Q: The target is a DNA ligase from a Dependentiae bacterium. Its site combines a short helix, strands and loops, mixing greasy side chains with polar groups. How can a nanobody cover the former without leaving the latter short of hydrogen bonds?

Target: MNQKKSVIEPIFVVHKHNARTLHYDLRLEEAGVLKSWAIPKGPSTDPQDKRLAIQTPDHPFSYATFEGILKEGYGAGSVLLWDTGTFENLHSPQSLTSCIEKGRIAVLFHGQKMQGEYILIRTKLHHQNSWLFFKVNDEKAKIFYSITSAEPYSVISGKTTEELEKV

Starting nanobody: QVQLQESGGGLVQAGGSLRLSCAASGNISSFKVAGWYRQAPGKEREFVAGIGSGNTIYADSVKGRFTISRDNAKNTVYLQMNSLKPEDTAVYYCAALGKEPVQFYWGQGTQVTVSS

This is the structural model for those sequences.
């Protein structure tokens, strides 16, 4: 069966958000919205790093284009578009929505920065919206490396957080 | 490969209006999101507006004055700019998240100059 592919895979974005505290927001496209998690320490390429991820409300899909300053409200601060790309749901044909409900997500990222397989698993030992986010030990795993430090720039503007905050 | 071209810029008096267009030379169905960004002389490029599936987002500085829209049949994204201020003077760029590879693709920009 030879079919021309005109369908774009689902996208993800990672926002670096310098608000009251610095954190990263992982956003996965599902059913026309961005399913979202706040990750205080950000993503890691080291499989031993199990990062806390707090599920936050869905965001409109257009938010994937956003980089700038949020002036008011709980999330006031700068939002840097730190990474973008596509992802594969490794539990397909189980929908991402179903994976979220069951508390187990495996994704393969094809980002400019984030690449390879990652896992999100919900945990009951914290808030109800608490998950653990971590790298699977595949060929894209990298220990002794901080991707957030090594790759601080926006994928859309080339700015650092400090540059974005200059008026 | 996707190529984007902006048009519709020009010189306008404060309080005036302009409509920018961004034409895509590739299949626009490969885009999921598109946006407008601007860069004033000596400044960094900044976000203006974005559009996705049935929703939009705006920078606070343009909210209520600018409207982003798209026409998929024409492979075109628009920015309607009303109540223009001298502070809106910049080169306006469109960008779209495309395919092969998946990344934001940029146009070459169109100059908007708002005189007092």
């Amino acid at each position: 069966m030879n079919q021309k592919k005109s369908v774009i895979e689902p996208i993800f974005v990672v926002h670096k958000h310098n608000a009251r505290t610095l954190h990263y927001d992982l956003r996965l496209e599902e059913a026309g919205v961005l399913k979202s998690w706040a990750i205080p320490k950000g993503p890691s390429t080291d499989p031993q790093d199990k990062r806390l991820a707090i599920q936050t409300p869905d965001h409109p899909f257009s938010y994937a284009t956003f980089e700038g300053i949020l002036k008011e409200g709980y999330g006031a601060g700068s939002v840097l578009l730190w990474d973008t790309g596509t992802f594969e749901n490794l539990h397909s044909p189980q929908s991402l929505t179903s994976c979220i409900e069951k508390g187990r997500i495996a994704v393969l990222f094809h980002g400019q920065k984030m690449q390879g397989e990652y896992i999100l698993i919900r945990t009951k030992l914290h808030h109800q919206n608490s998950w653990l986010f971590f790298k699977v030990n595949d060929e894209k795993a990298k220990i002794f490396y901080s991707i957030t430090s090594a790759e601080p720039y926006s994928v859309i503007s080339g700015k650092t957080t400090e540059e974005l905050e200059k008026v | 490969q996707v190529q984007l071209q902006e048009s519709g810029g020009g010189l306008v008096q404060a309080g005036g209006s302009l409509r920018l267009s961004c034409a895509a030379s590739g299949n626009i169905s490969s885009f999921k999101v598109a946006g407008w960004y601007r860069q004033a002389p000596g400044k960094e490029r900044e976000f203006v507006a974005g559009i996705g599936s049935g929703n939009t987002i705006y920078a606070d500085s343009v909210k209520g004055r600018f409207t982003i829209s798209r026409d998929n049949a024409k492979n075109t994204v628009y920015l309607q700019m009303n109540s223009l201020k001298p502070e809106d003077t910049a080169v306006y760029y469109c960008a779209a998240l495309g395919k092969e590879p998946v990344q934001f693709y940029w146009g070459q920009g169109t100059q908007v100059t708002v005189s007092s």

A: We can examine that step by step, comparing each variant with the baseline, the best design so far. All structures and effects on binding here come from computation, not experiment. Numbering runs sequentially along each chain rather than following an antibody scheme.

Q: Is G50->L, in the binder's CDR2, bad news for binding?

A: Yes, predicted binding suffers badly. G50 only grazes the target's S62 and T65, and with leucine no reliable binding mode emerges. There is probably too little room beside the helix, so glycine stays.

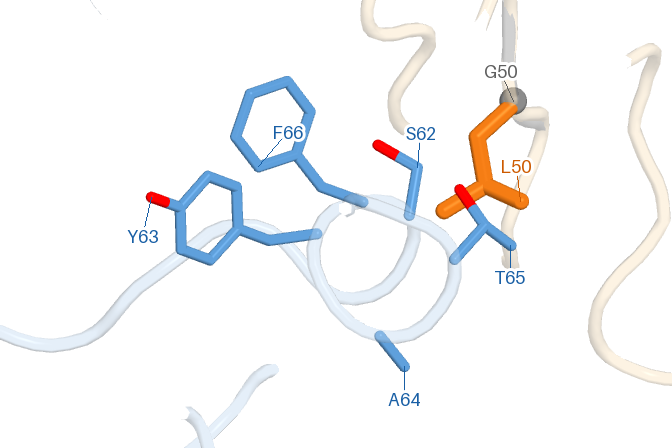
G50->L laid onto the earlier pose, with the old residue gray, the new one orange, and target residues including S62 and T65 blue. Dashes in these pictures mark polar contacts in a single prediction; some don't hold up in repeat predictions, and the text doesn't count them.

Q: After L97->Y in CDR3, does the binder attach better?

A: Yes, it is predicted to attach far better, and this becomes the baseline. Leucine rests only on the target's I11. Tyrosine keeps that contact, reaches the target's A64, T65 and T84, and hydrogen-bonds to T84. A ring tipped with a hydroxyl seems well suited to this partly greasy, partly polar patch between helix and strands.

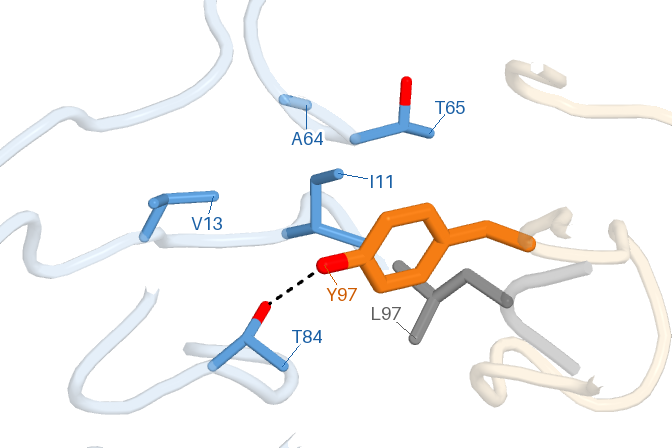
L97->Y with target residues I11, A64, T65 and T84.

Q: With S53->T and N55->S together in CDR2, is the binder stronger or weaker?

A: Much weaker in the prediction, so neither is kept. S53 skims the target's G32 and F61, while N55 lies against its P60 and hydrogen-bonds to both backbone and side chain of its S62. The variant cannot be placed with confidence. Shortening residue 55 may disturb those bonds, but the two effects cannot be separated.

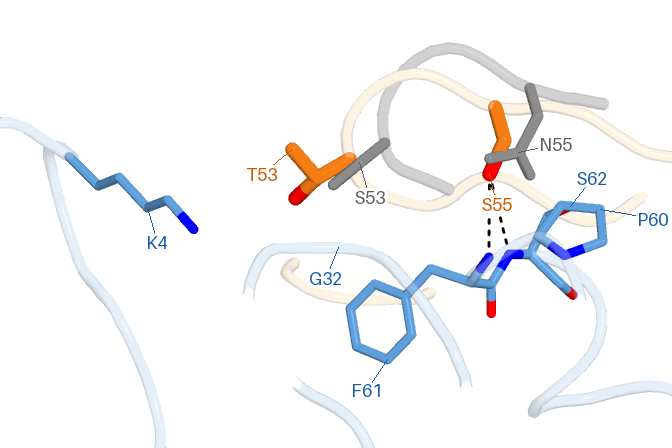
S53->T and N55->S with target residues G32, P60, F61 and S62.

Q: Does N55->D push affinity up or down?

A: Up, as modelled, and aspartate joins the baseline. It retains asparagine's contacts with the target's P60 and S62 and adds a hydrogen bond to the backbone of the target's F61. This is the start of the helix, where free backbone NH groups typically welcome a negative charge, which plausibly explains the gain.

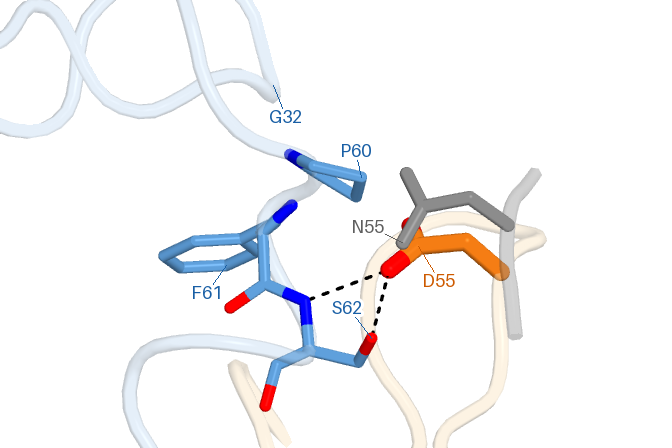
N55->D with target residues P60, F61 and S62.

Q: What would you anticipate from D55->E together with Y97->G?

A: A large decline in predicted binding, so both are dropped. In the baseline, D55 holds the start of the target helix, and Y97 contacts the target's I11, T84 and G85. The variant has no dependable placement. Glycine removes the ring and glutamate moves the carboxylate outward, and either could be responsible.

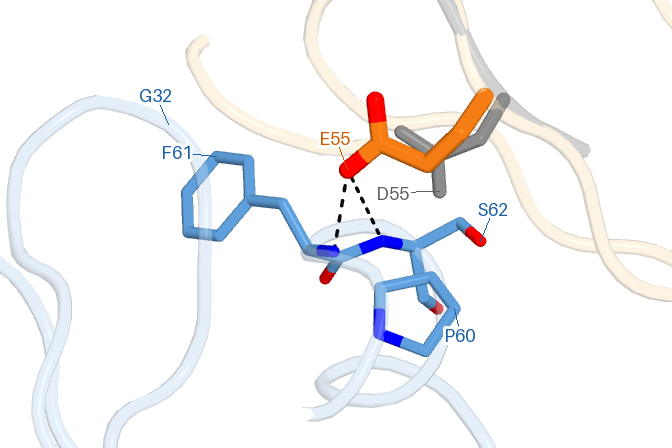
D55->E with target residues P60, F61 and S62.

Q: Evaluate I51->T in CDR2: better binder, worse binder, or equivalent?

A: About equivalent by computation, and the baseline keeps I51. Either residue only brushes the target's S62, so the polarity of this side chain seems to matter little to the interface.

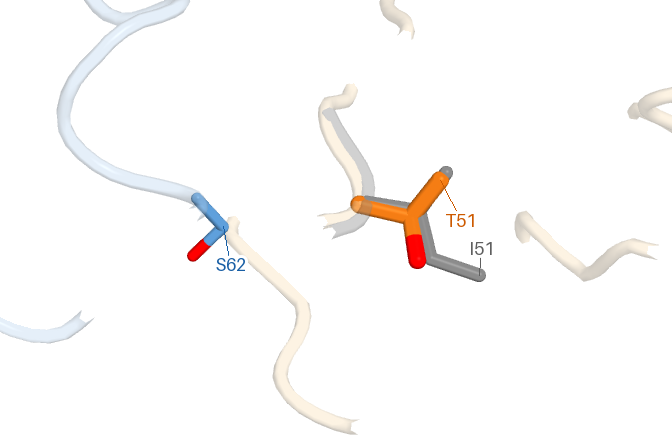
I51->T with target residue S62.

Q: Does F104->R in CDR3 spell trouble for binding?

A: Yes, modelled binding falls sharply, and F104 stays. Its ring lies against the target's I156, whereas the arginine variant yields no trustworthy complex. A charged, flexible side chain is probably a poor partner for that hydrophobic surface.

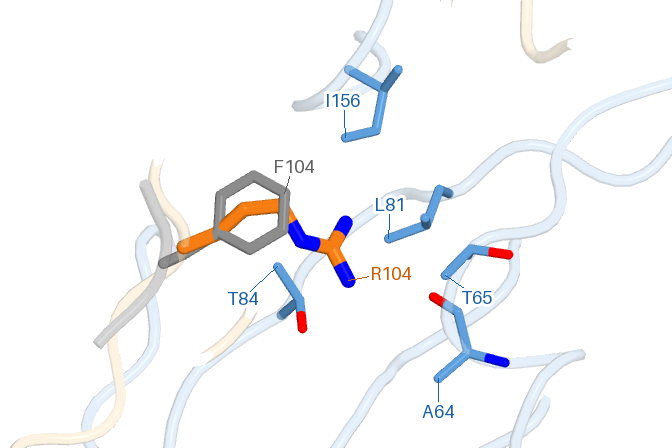
F104->R laid onto the earlier pose, with target residues L81, T84 and I156.

Q: Does the binder hold on better after S53->G?

A: No, it is expected to hold about as before, so serine remains. Serine lightly touches the target's G32 and F61, and glycine just grazes F61. The binder's E100 gains a contact with the target's V7, to no evident benefit. The serine hydroxyl appears dispensable.

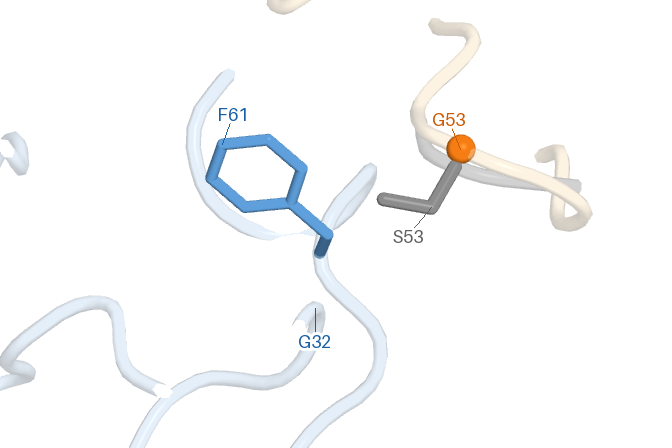
S53->G with target residues G32 and F61.

Q: Which describes the D55->Q variant, stronger than the baseline or weaker?

A: Far weaker, the prediction says, and it is set aside. Glutamine still meets the target's P60 and the backbone of F61, and it reaches the backbone of the target's G32, but the hydrogen bonds to S62 disappear. A longer, neutral side chain apparently fits the start of the helix less well.

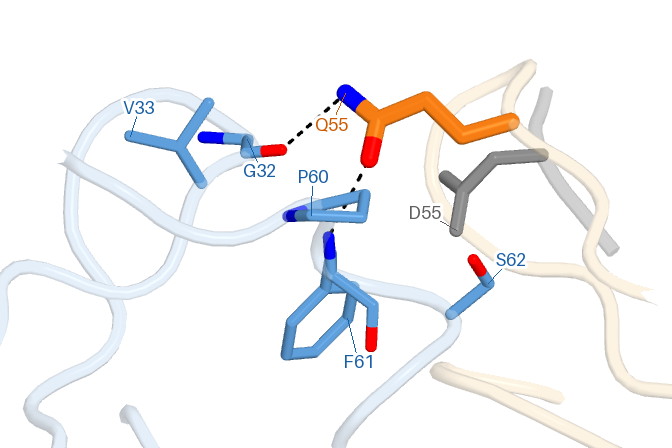
D55->Q with target residues G32, P60, F61 and S62.

Q: Which way does G50->H move affinity?

A: Steeply down in the model, so G50 is retained. Histidine presses on the target's S62 and T65, which glycine hardly touches, and even hydrogen-bonds to the S62 backbone. Among other shifts, however, the binder's Y37 and F47 lose their packing on the target's I156 and T65, respectively. Taken with the leucine result, this suggests that bulk here disturbs the surrounding fit.

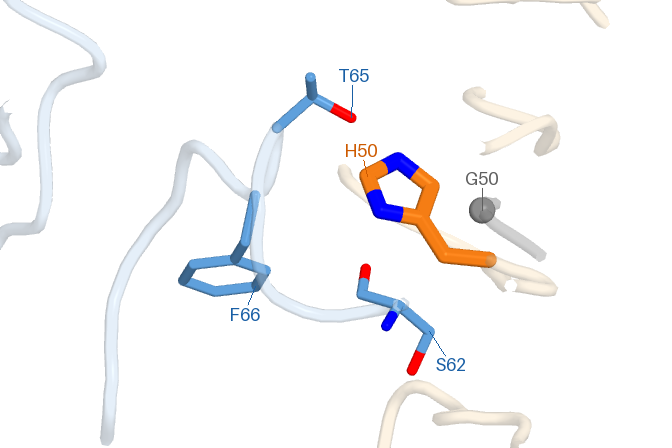
G50->H with target residues S62, T65 and F66.

Q: What outcome would you expect from D55->A?

A: A large drop in computed binding, so aspartate stays. Alanine scarcely reaches the target's P60 and S62 and makes none of aspartate's hydrogen bonds. Since this substitution comes alone, it supports the idea that those polar contacts anchor CDR2.

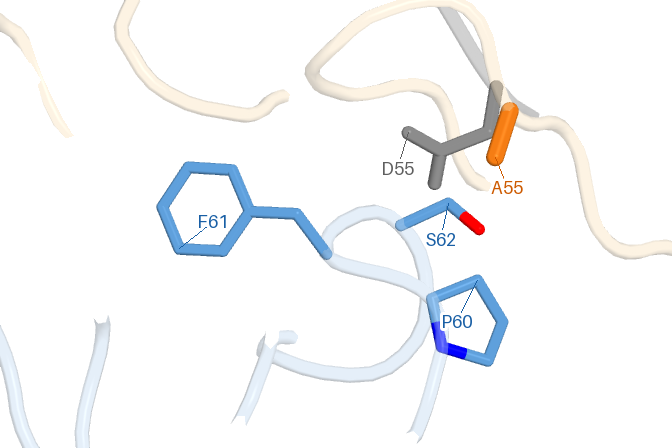
D55->A with target residues P60, F61 and S62.

Q: How do you rate G52->S with G54->R in CDR2: better, worse, or equivalent?

A: A better binder by prediction, and both enter the baseline. S52 settles against the target's F61 and S62, which glycine only skims. R54 leans on the target's G32, where glycine has no steady contact. Fuller packing may explain the gain, though neither substitution can be credited alone, and the arginine shows no salt bridge.

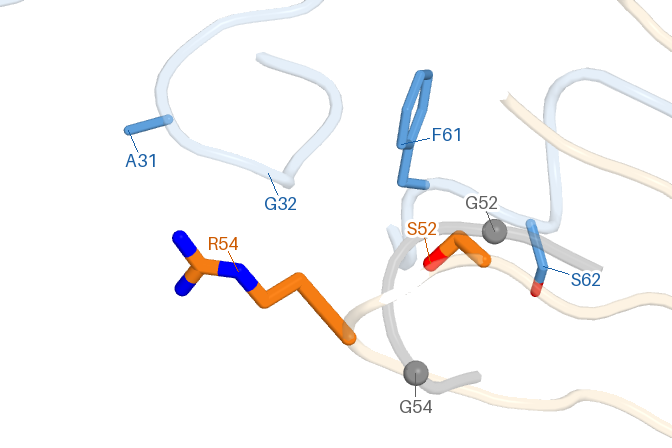
G52->S and G54->R with target residues A31, G32, F61 and S62.

Q: Is D55->S combined with Y97->L bad news?

A: Yes, predicted binding suffers greatly, and the baseline stands. Serine preserves the hydrogen bonds to the target's F61 and S62 but gives up the charge and the contact with P60. Leucine keeps only the target's I11, losing tyrosine's contacts with A64, T65 and T84. The earlier comparison at position 97 suggests that leucine accounts for much of the loss, while serine's share is unknown.

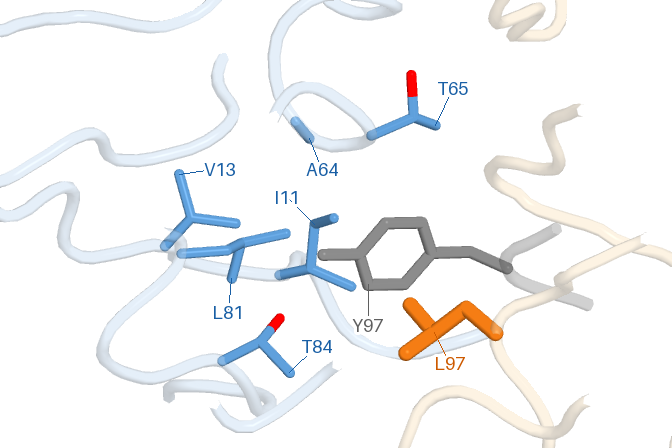
Y97->L with target residues I11, A64, T65 and T84.

Q: With A34->P in CDR1 plus D55->E, does the binder attach better?

A: No, it is modelled to attach far less well, and neither carries forward. A34 makes only glancing contact with the target's T65, while D55 bonds to its F61 and S62. No convincing arrangement emerges for the variant. Proline could distort the binder's backbone and glutamate could overreach, but neither is tested alone.

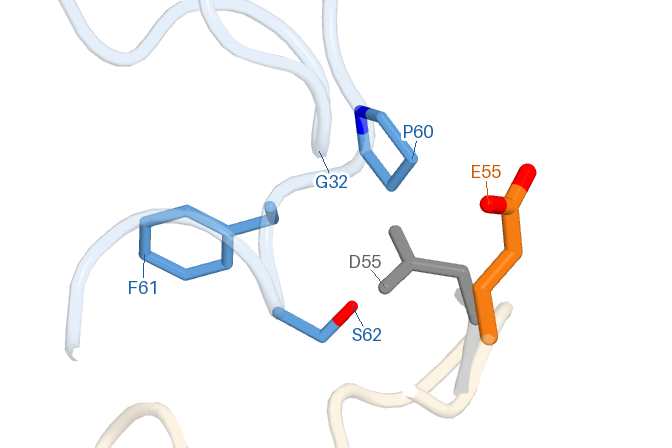
D55->E with target residues G32, P60, F61 and S62.

Q: Does Y97->N make a stronger binder or a weaker one?

A: A much weaker one, as computed, so tyrosine stays. Tyrosine spans the target's I11, A64, T65 and T84, hydrogen-bonding to T84 and the A64 backbone. Asparagine merely brushes the target's I8 and I11, and the binder shifts position. Polarity without the ring's reach seems insufficient.

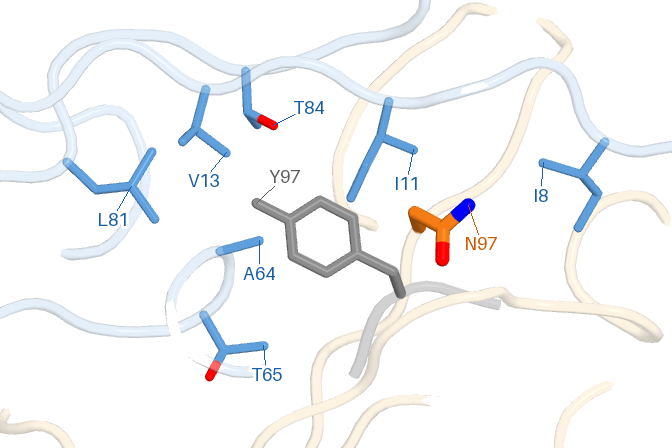
Y97->N with target residues I8, I11, A64, T65 and T84.

Q: In your view, does I57->T in CDR2 raise or lower affinity?

A: It greatly lowers predicted affinity and is not kept. Isoleucine covers the target's P60, S62 and Y63. Threonine trades that packing for hydrogen bonds to S62, and the binder's Y97 loses its hold on the target's A64. The new bonds apparently cannot repay the lost hydrophobic contact.

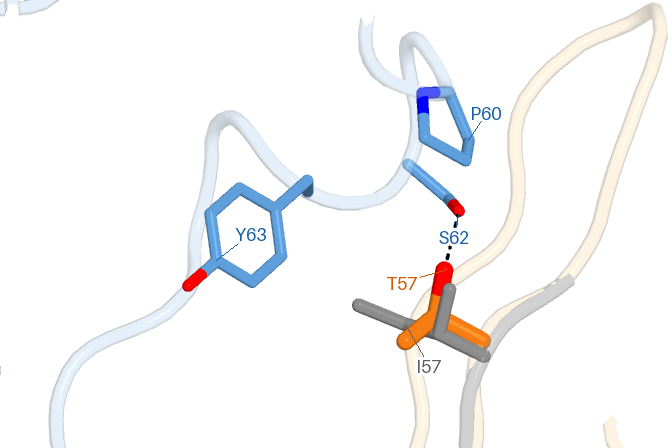
I57->T with target residues P60, S62 and Y63.

Q: Which design comes out best overall?

A: The one carrying L97->Y, N55->D, G52->S and G54->R. It is predicted to bind far better than the starting nanobody, with a confidently modelled interface.

Its sequence: QVQLQESGGGLVQAGGSLRLSCAASGNISSFKVAGWYRQAPGKEREFVAGISSRDTIYADSVKGRFTISRDNAKNTVYLQMNSLKPEDTAVYYCAAYGKEPVQFYWGQGTQVTVSS

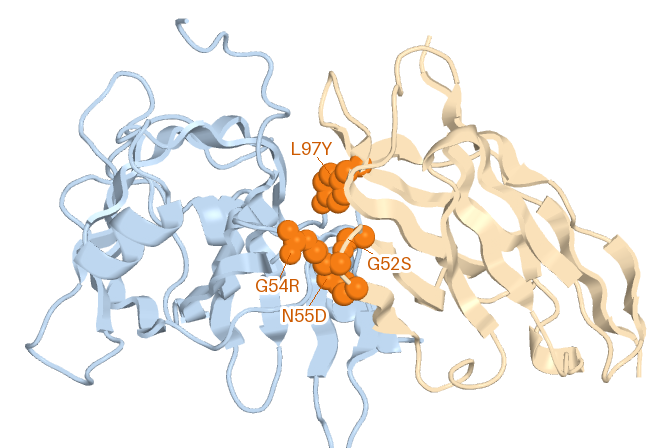
The whole final complex, with the target pale blue, the binder pale orange, and side chains that differ from the start as orange spheres.

Q: So what does this target want from a binder?

A: The predictions favor tyrosine at binder position 97, bridging the target's helix and strands, and aspartate at 55, hydrogen-bonding to the start of the helix. They favor hydrophobic side chains at 57 and 104, glycine at 50, and S52 with R54 as a pair. Positions 51 and 53 tolerate the single substitutions tried.

The modelled interface also includes a salt bridge from the binder's K32 to the target's E29, and framework contacts from the binder's Y37, E44, F47 and W106, although no step tests these. The predictions argue against bulk at 50, glutamine or alanine at 55, smaller replacements for the ring at 97, and polar or charged groups in place of the packing at 57 and 104.